Interviewer: The target is flavin reductase from Rhodospirillales: MKYKNVSIDQTRFRSVLGLFATGVTIVTGMTENKTPVGLTVNAFTSLSLSPPLVLFCLDKKTASIDAFDRGNGFALNMLNEDQKNLSVIFSTKVEDRFAEVDHTFWDTGVPILNGCLANLECKIESIHSGGDHLIIVGLVERLQQSKNGRPLLYFKGDYAQISTAK

The starting nanobody, numbered sequentially like the target, is: QVQLQESGGGLVQAGGSLRLSCAASGTIRRANIMGWYRQAPGKEREFVAAINRDGFTLYADSVKGRFTISRDNAKNTVYLQMNSLKPEDTAVYYCAVILLFFGPFDDEYYWGQGTQVTVSS

This is the structural model for those sequences.
């Protein structure tokens, strides 16, 4: 057995994790059959400066898991505060999601969402198992940021706003 | 603990109208996304419509222009007005609530028990 038996209530665990305020990202990818995929993620972190690495966590039961194999591209699309509608699209509508999502393409062929706070385009460098999730490590090959964007934030099970005055 | 209570299904002739409602209670009463899915016999459950707390709506192509989703945030209740019903709309309609959780875990999806809509030709 790789893990100790622990008794942490899952509802309590989710509640405590939600106290760590985060941004919101859409992770985009492409299947072998050229079908674009996307999922909403805030389990993203920086990992390394040299080489430039980031990671996100992907549920092993995700229907689109085959898009995220070693060597494949993916993008992290950090949402602007005005982009709440993307979470509705990626959480509910399963057909042709990208027909209604404003996007472009950079170097890897995965969708790069327009209007975001920032975008990171990556190649998958390594994949690791962590319980019921995969840790997807990406080598960042291209990035951009908006000049004046404000982030979409998540706190305590709901969206939040930066409270800074101008 | 989530409870979703659907109502408003029934039998209607083609061209008719029905209005479905679904109230959410407990921890999901402030849910960001509420919606409707449907499942016809022998087919997979399919998306019909969704609405977030701010009023953004999405519709399946097959229902655009005929169905209207709305919500009452104070009552935590979502509605589906179904007009110009066709025999193809016959299905069990499920209320759905999505609690967005952007941690390392997927969002939590909650489903009602379903209400039958039957459209006769």
């Amino acid at each position: 057995m790789k893990y100790k038996n622990v008794s942490i209530d899952q509802t309590r665990f989710r509640s405590v994790l939600g106290l760590f305020a985060t941004g919101v990202t859409i992770v985009t990818g492409m299947t072998e059959n050229k079908t674009p995929v996307g999922l909403t993620v805030n389990a993203f972190t920086s990992l390394s400066l040299s080489p430039p690495l980031v990671l996100f966590c992907l549920d092993k039961k995700t229907a689109s898991i085959d898009a995220f194999d070693r060597g494949n591209g993916f993008a992290l699309n950090m949402l602007n505060e005005d982009q709440k509608n993307l979470s509705v699209i990626f959480s509910t509508k399963v057909e042709d999601r990208f027909a209604e999502v404003d996007h472009t393409f950079w170097d890897t062929g995965v969708p790069i969402l327009n209007g975001c706070l920032a975008n990171l385009e990556c190649k998958i460098e390594s994949i690791h198992s962590g319980g019921d999730h995969l840790i997807i490590v990406g080598l960042v090959e291209r990035l951009q940021q908006s000049k004046n964007g404000r982030p979409l934030l998540y706190f305590k099970g709901d969206y939040a706003q930066i409270s800074t005055a101008k | 603990q989530v409870q979703l209570q659907e109502s408003g299904g029934g039998l209607v002739q083609a061209g008719g109208s029905l209005r479905l409602s679904c109230a959410a209670s407990g921890t999901i009463r402030r849910a960001n996304i509420m919606g409707w899915y449907r499942q016809a016999p022998g087919k997979e459950r399919e998306f019909v419509a969704a609405i977030n707390r701010d009023g953004f709506t999405l519709y399946a192509d097959s229902v655009k222009g005929r169905f209207t989703i709305s919500r009452d945030n104070a009552k935590n209740t979502v509605y589906l007005q179904m007009n110009s019903l066709k025999p193809e709309d016959t299905a069990v309609y499920y209320c759905a609530v999505i609690l967005l959780f952007f941690g390392p875990f997927d969002d939590e999806y909650y489903w009602g028990q379903g209400t039958q809509v039957t459209v006769s030709s």

Designer: All structures and effects here come from computation, not experiment.

Interviewer: What does I98V/P104I do in the binder's CDR3?

Designer: It makes little predicted difference, so the starting design remains the incumbent. The shorter V98 loses target T92. I104 keeps the backbone hydrogen bond to target H133 and rests against that residue instead of A43 and C57.

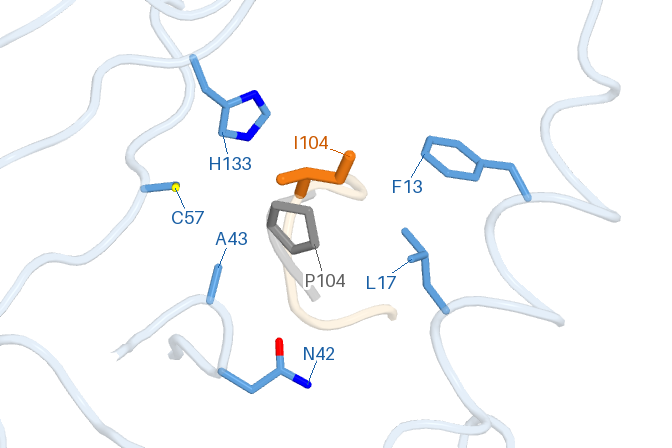
P104I near target A43, C57 and H133, with the old side chain gray, the new orange and target residues blue. Throughout, dashed lines are the polar contacts of just the one model drawn; the text goes by what most predictions agree on, which may be fewer bonds.

Interviewer: And I33R/L58P, in CDR1 and CDR2?

Designer: That is expected to hurt badly. Both original residues contact target V88, and L58 also meets target I89, but the variant cannot be placed reliably. A charge beside that hydrophobic patch or a proline distorting the backbone could be responsible.

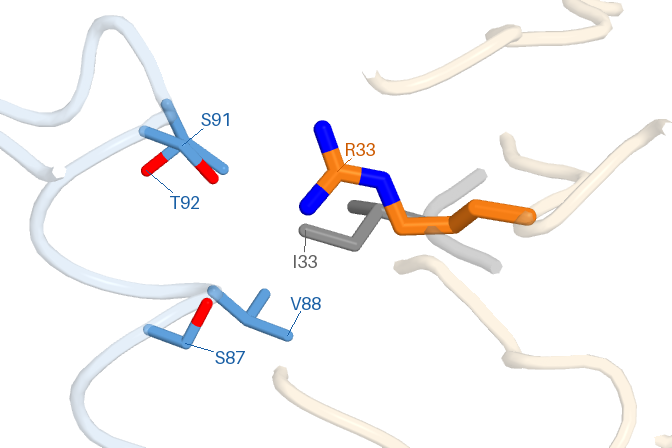
I33R near target V88 and T92.

Interviewer: What about L100G/F101L in CDR3?

Designer: Predicted binding is about level, so neither change is kept. Position 100 loses its hydrogen bond to target Y154, and 101 leaves target R14. The pose shifts and binder Y37 gains contacts with target K93, which may compensate.

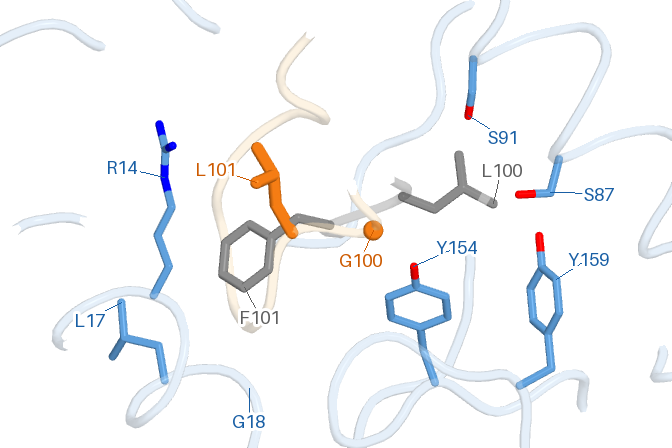
L100G/F101L near target R14, Y154 and Y159.

Interviewer: How does A50V/F56W in CDR2 fare?

Designer: It is a better predicted binder and becomes the incumbent. Where F56 meets only target N85, the larger tryptophan also covers V88 and I89, while binder V50 just grazes the surface. Burying that hydrophobic patch plausibly helps, though the two changes are not separated.

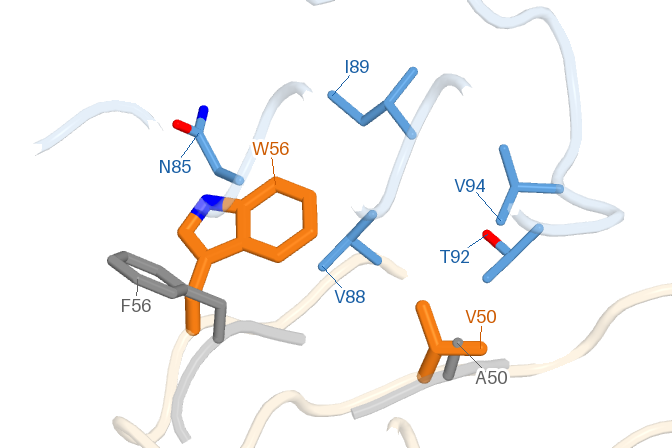
A50V/F56W near target N85, V88, I89 and V94.

Interviewer: What happens with L100F in CDR3?

Designer: It is expected to hurt. The backbone bond to target Y154 survives and the ring reaches target S91, but binder F102 loses a hydrogen bond to target N42 and contact with S87. The added bulk may displace the loop.

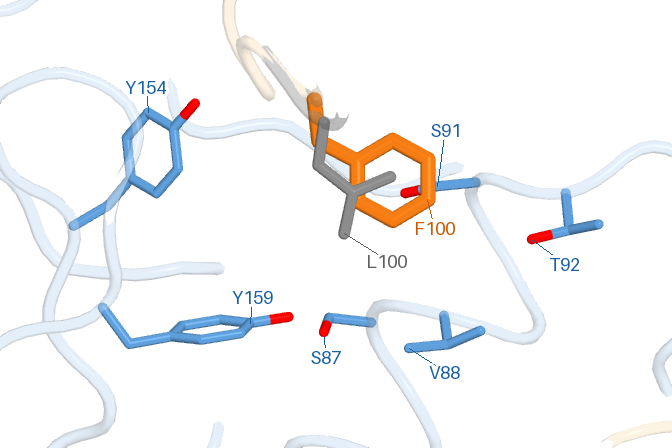
L100F near target S91 and Y154.

Interviewer: And F105W, further along that loop?

Designer: The prediction hardly moves, and F105 stays. Tryptophan retains target R14 and L17 but gives up F13 and H133, so the larger ring brings no evident benefit.

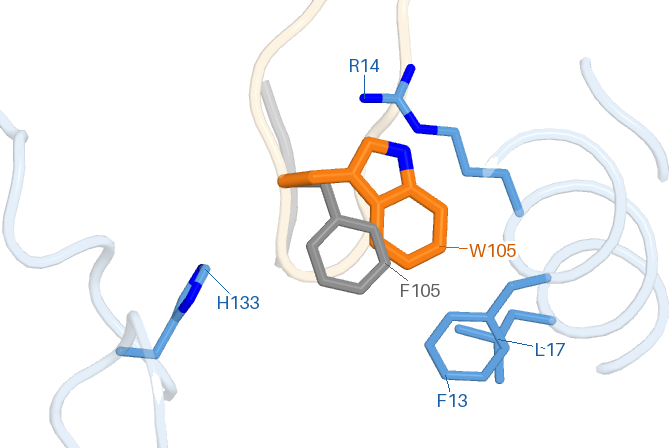
F105W near target F13, R14, L17 and H133.

Interviewer: What does V50S do in CDR2?

Designer: It gives a poorer predicted binder. Valine lightly brushes target V88 and V94, whereas serine only skims target T92, which binder I33 lets go. A small nonpolar side chain seems to suit these surroundings better than a hydroxyl.

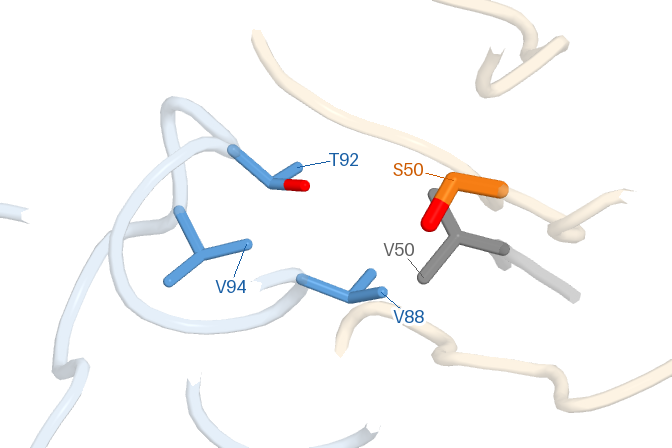
V50S near target V88, T92 and V94.

Interviewer: How about I33G in CDR1?

Designer: This change is expected to hurt. Isoleucine lies against target V88 and T92, while glycine makes no lasting contact and the pose shifts. The branched side chain probably helps seat the binder.

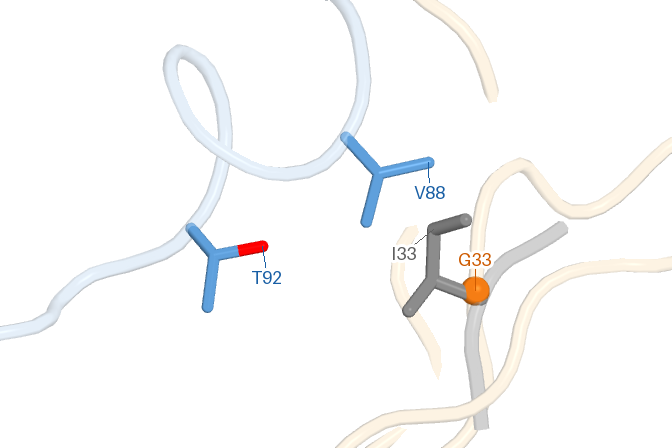
I33G near target V88 and T92.

Interviewer: And F102Y in CDR3?

Designer: The variant is a poorer predicted binder. Phenylalanine nestles among target V24, T40, N42, S87, Y154 and Y159, with backbone hydrogen bonds to N42. Tyrosine instead sits against target L17, G18 and Y154, suggesting that the pocket does not readily accept its hydroxyl.

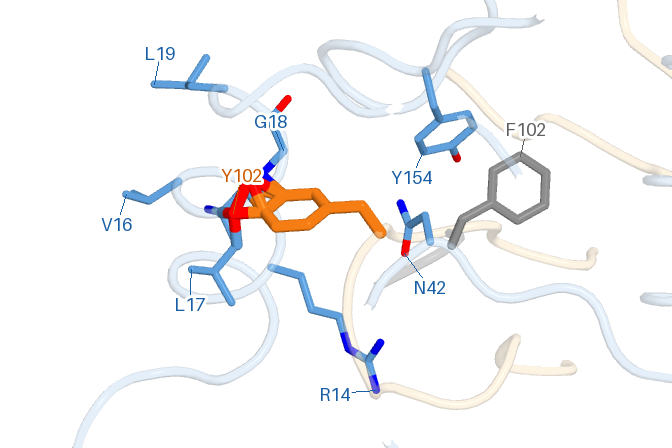
F102Y near target L17, G18, N42 and Y154.

Interviewer: What comes of N52Y in CDR2?

Designer: It is expected to hurt. Asparagine scarcely reaches the target, while tyrosine contacts target K84 and Y159 and hydrogen-bonds to D158. However, binder R29, A31 and F102 each lose a contact, and like charges approach elsewhere. Those costs may outweigh the local gain.

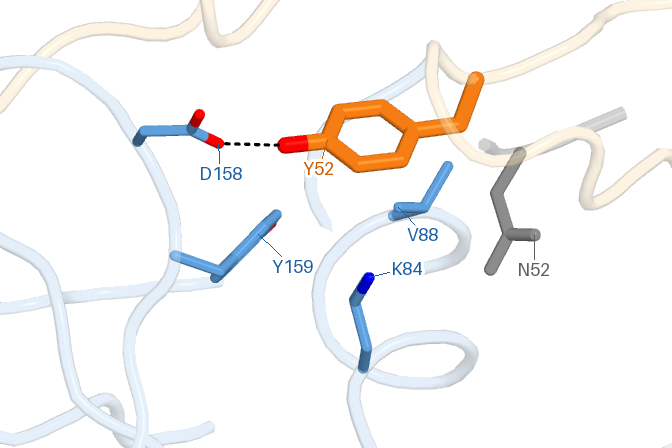
N52Y near target K84, D158 and Y159.

Interviewer: And R29K/L58G, across CDR1 and CDR2?

Designer: That is a far poorer predicted binder. In the incumbent, R29 touches target G157 and L58 touches target V94; the variant has no dependable pose. Both variants replacing L58 fare badly, hinting that leucine matters, but neither isolates it.

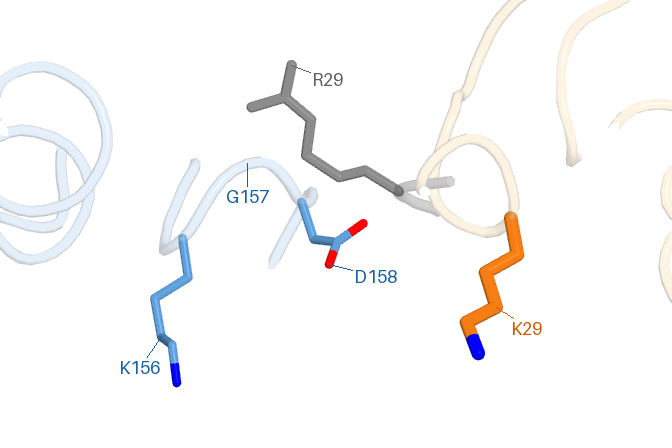
R29K near target G157 and D158, with the variant laid onto the earlier design's pose.

Interviewer: What about D54N/F102Y, in CDR2 and CDR3?

Designer: The pair is expected to hurt greatly. It removes the charge behind D54's salt bridge to target K84 and alters the pocket-filling ring. No trustworthy pose emerges, so the contacts cannot apportion the blame.

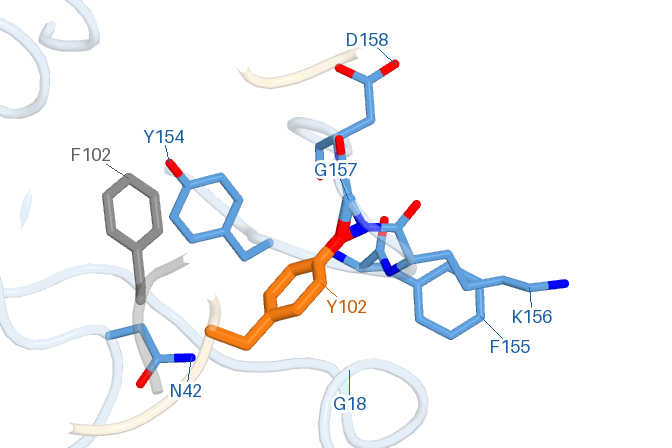
F102Y near target N42, Y154 and G157.

Interviewer: How does R29Y in CDR1 do?

Designer: It is expected to help, and joins A50V/F56W in the incumbent. Tyrosine touches target G157 just as arginine does. Elsewhere, binder F47 and V50 gain target T92 while binder I33 loses it. These contacts don't clearly explain the improvement.

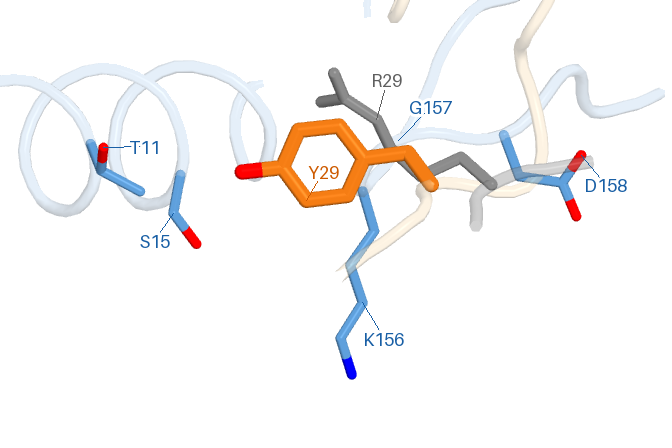
R29Y near target K156, G157 and D158.

Interviewer: And L100T/F102Y in CDR3?

Designer: Predicted binding is roughly unchanged, so the incumbent stands. T100 keeps the backbone bond to target Y154, while Y102 leaves the pocket and only grazes target N42. Why that loss is tolerated here is unclear from the contacts.

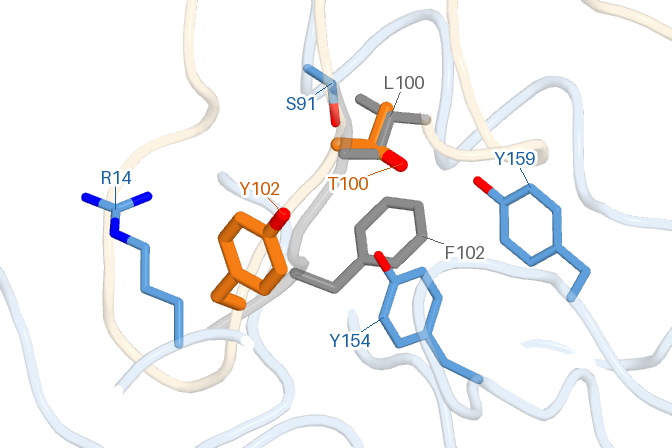
L100T/F102Y near target Y154 and Y159, with the old binder laid onto the new pose.

Interviewer: What does V50Y/W56F do in CDR2?

Designer: It yields a poorer predicted binder. F56 retains target N85, V88 and I89, and Y50 adds target V94 to T92. But binder framework residues Y37 and F47 lose target K93 and T92, respectively. Tyrosine may crowd them, though the smaller ring at 56 could also contribute.

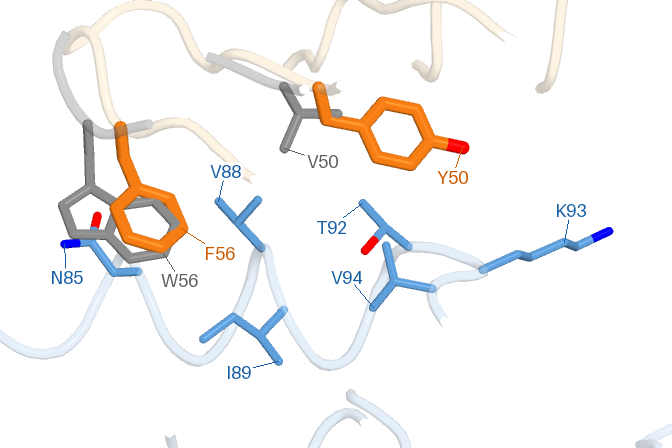
V50Y/W56F near target V88, I89, T92 and V94.

Interviewer: And R30G/D107P, in CDR1 and CDR3?

Designer: Together they are expected to help, and the variant becomes the incumbent. G30 gives up a backbone bond to target G157 and a salt bridge to D158, but binder A31 and R53 form new bonds with D158. P107 settles against target S91, which aspartate hardly reaches. Glycine may let CDR1 adjust and proline may stiffen CDR3, but neither can be credited alone.

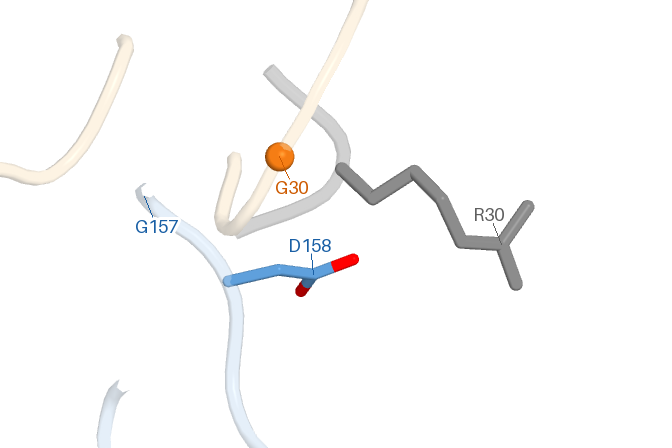
R30G near target G157 and D158.

Interviewer: Which design is best overall?

Designer: The one carrying R29Y/R30G/A50V/F56W/D107P, a far better predicted binder than the start, with a confidently modelled interface: QVQLQESGGGLVQAGGSLRLSCAASGTIYGANIMGWYRQAPGKEREFVAVINRDGWTLYADSVKGRFTISRDNAKNTVYLQMNSLKPEDTAVYYCAVILLFFGPFDPEYYWGQGTQVTVSS

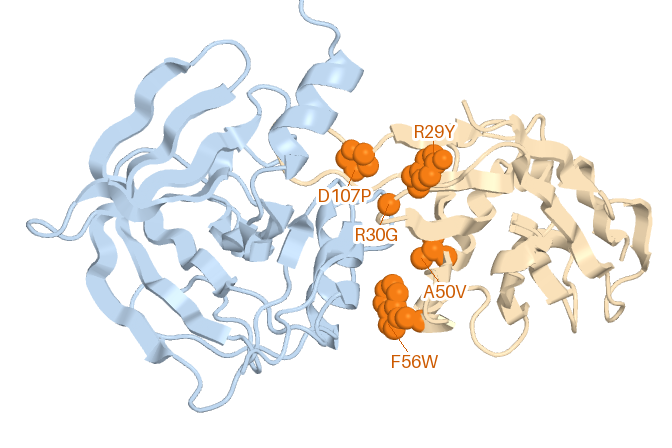
The whole final complex, with the target pale blue, the binder pale orange and side chains differing from the start as orange spheres.

Interviewer: What does this target want from a binder?

Designer: The predictions favor aromatic side chains on several patches. Binder F102 fills the pocket around target V24, T40, Y154 and Y159. Binder F105 lies against target F13, R14 and L17, with tryptophan about equivalent there. Binder W56 covers target N85, V88 and I89, and the aliphatic binder residues I33, V50 and L58 extend that coverage toward target T92 and V94.

Polar contacts surround these patches. Binder R53, D54, D106 and E108 pair with the opposite charges of target D158, K84, K61 and R14, respectively, while binder Y37 and Y109 hydrogen-bond to the backbone of target K93. Binder position 100 bonds through its backbone and appears not to need a large side chain. The predictions also favor tyrosine at 29, and G30 together with P107.

On the binder, they argue against glycine at 33, serine at 50, tyrosine at 52 and phenylalanine at 100. Tyrosine at 102 is at best neutral, and replacing L58 or neutralizing D54 looks risky, though that evidence comes only from paired changes.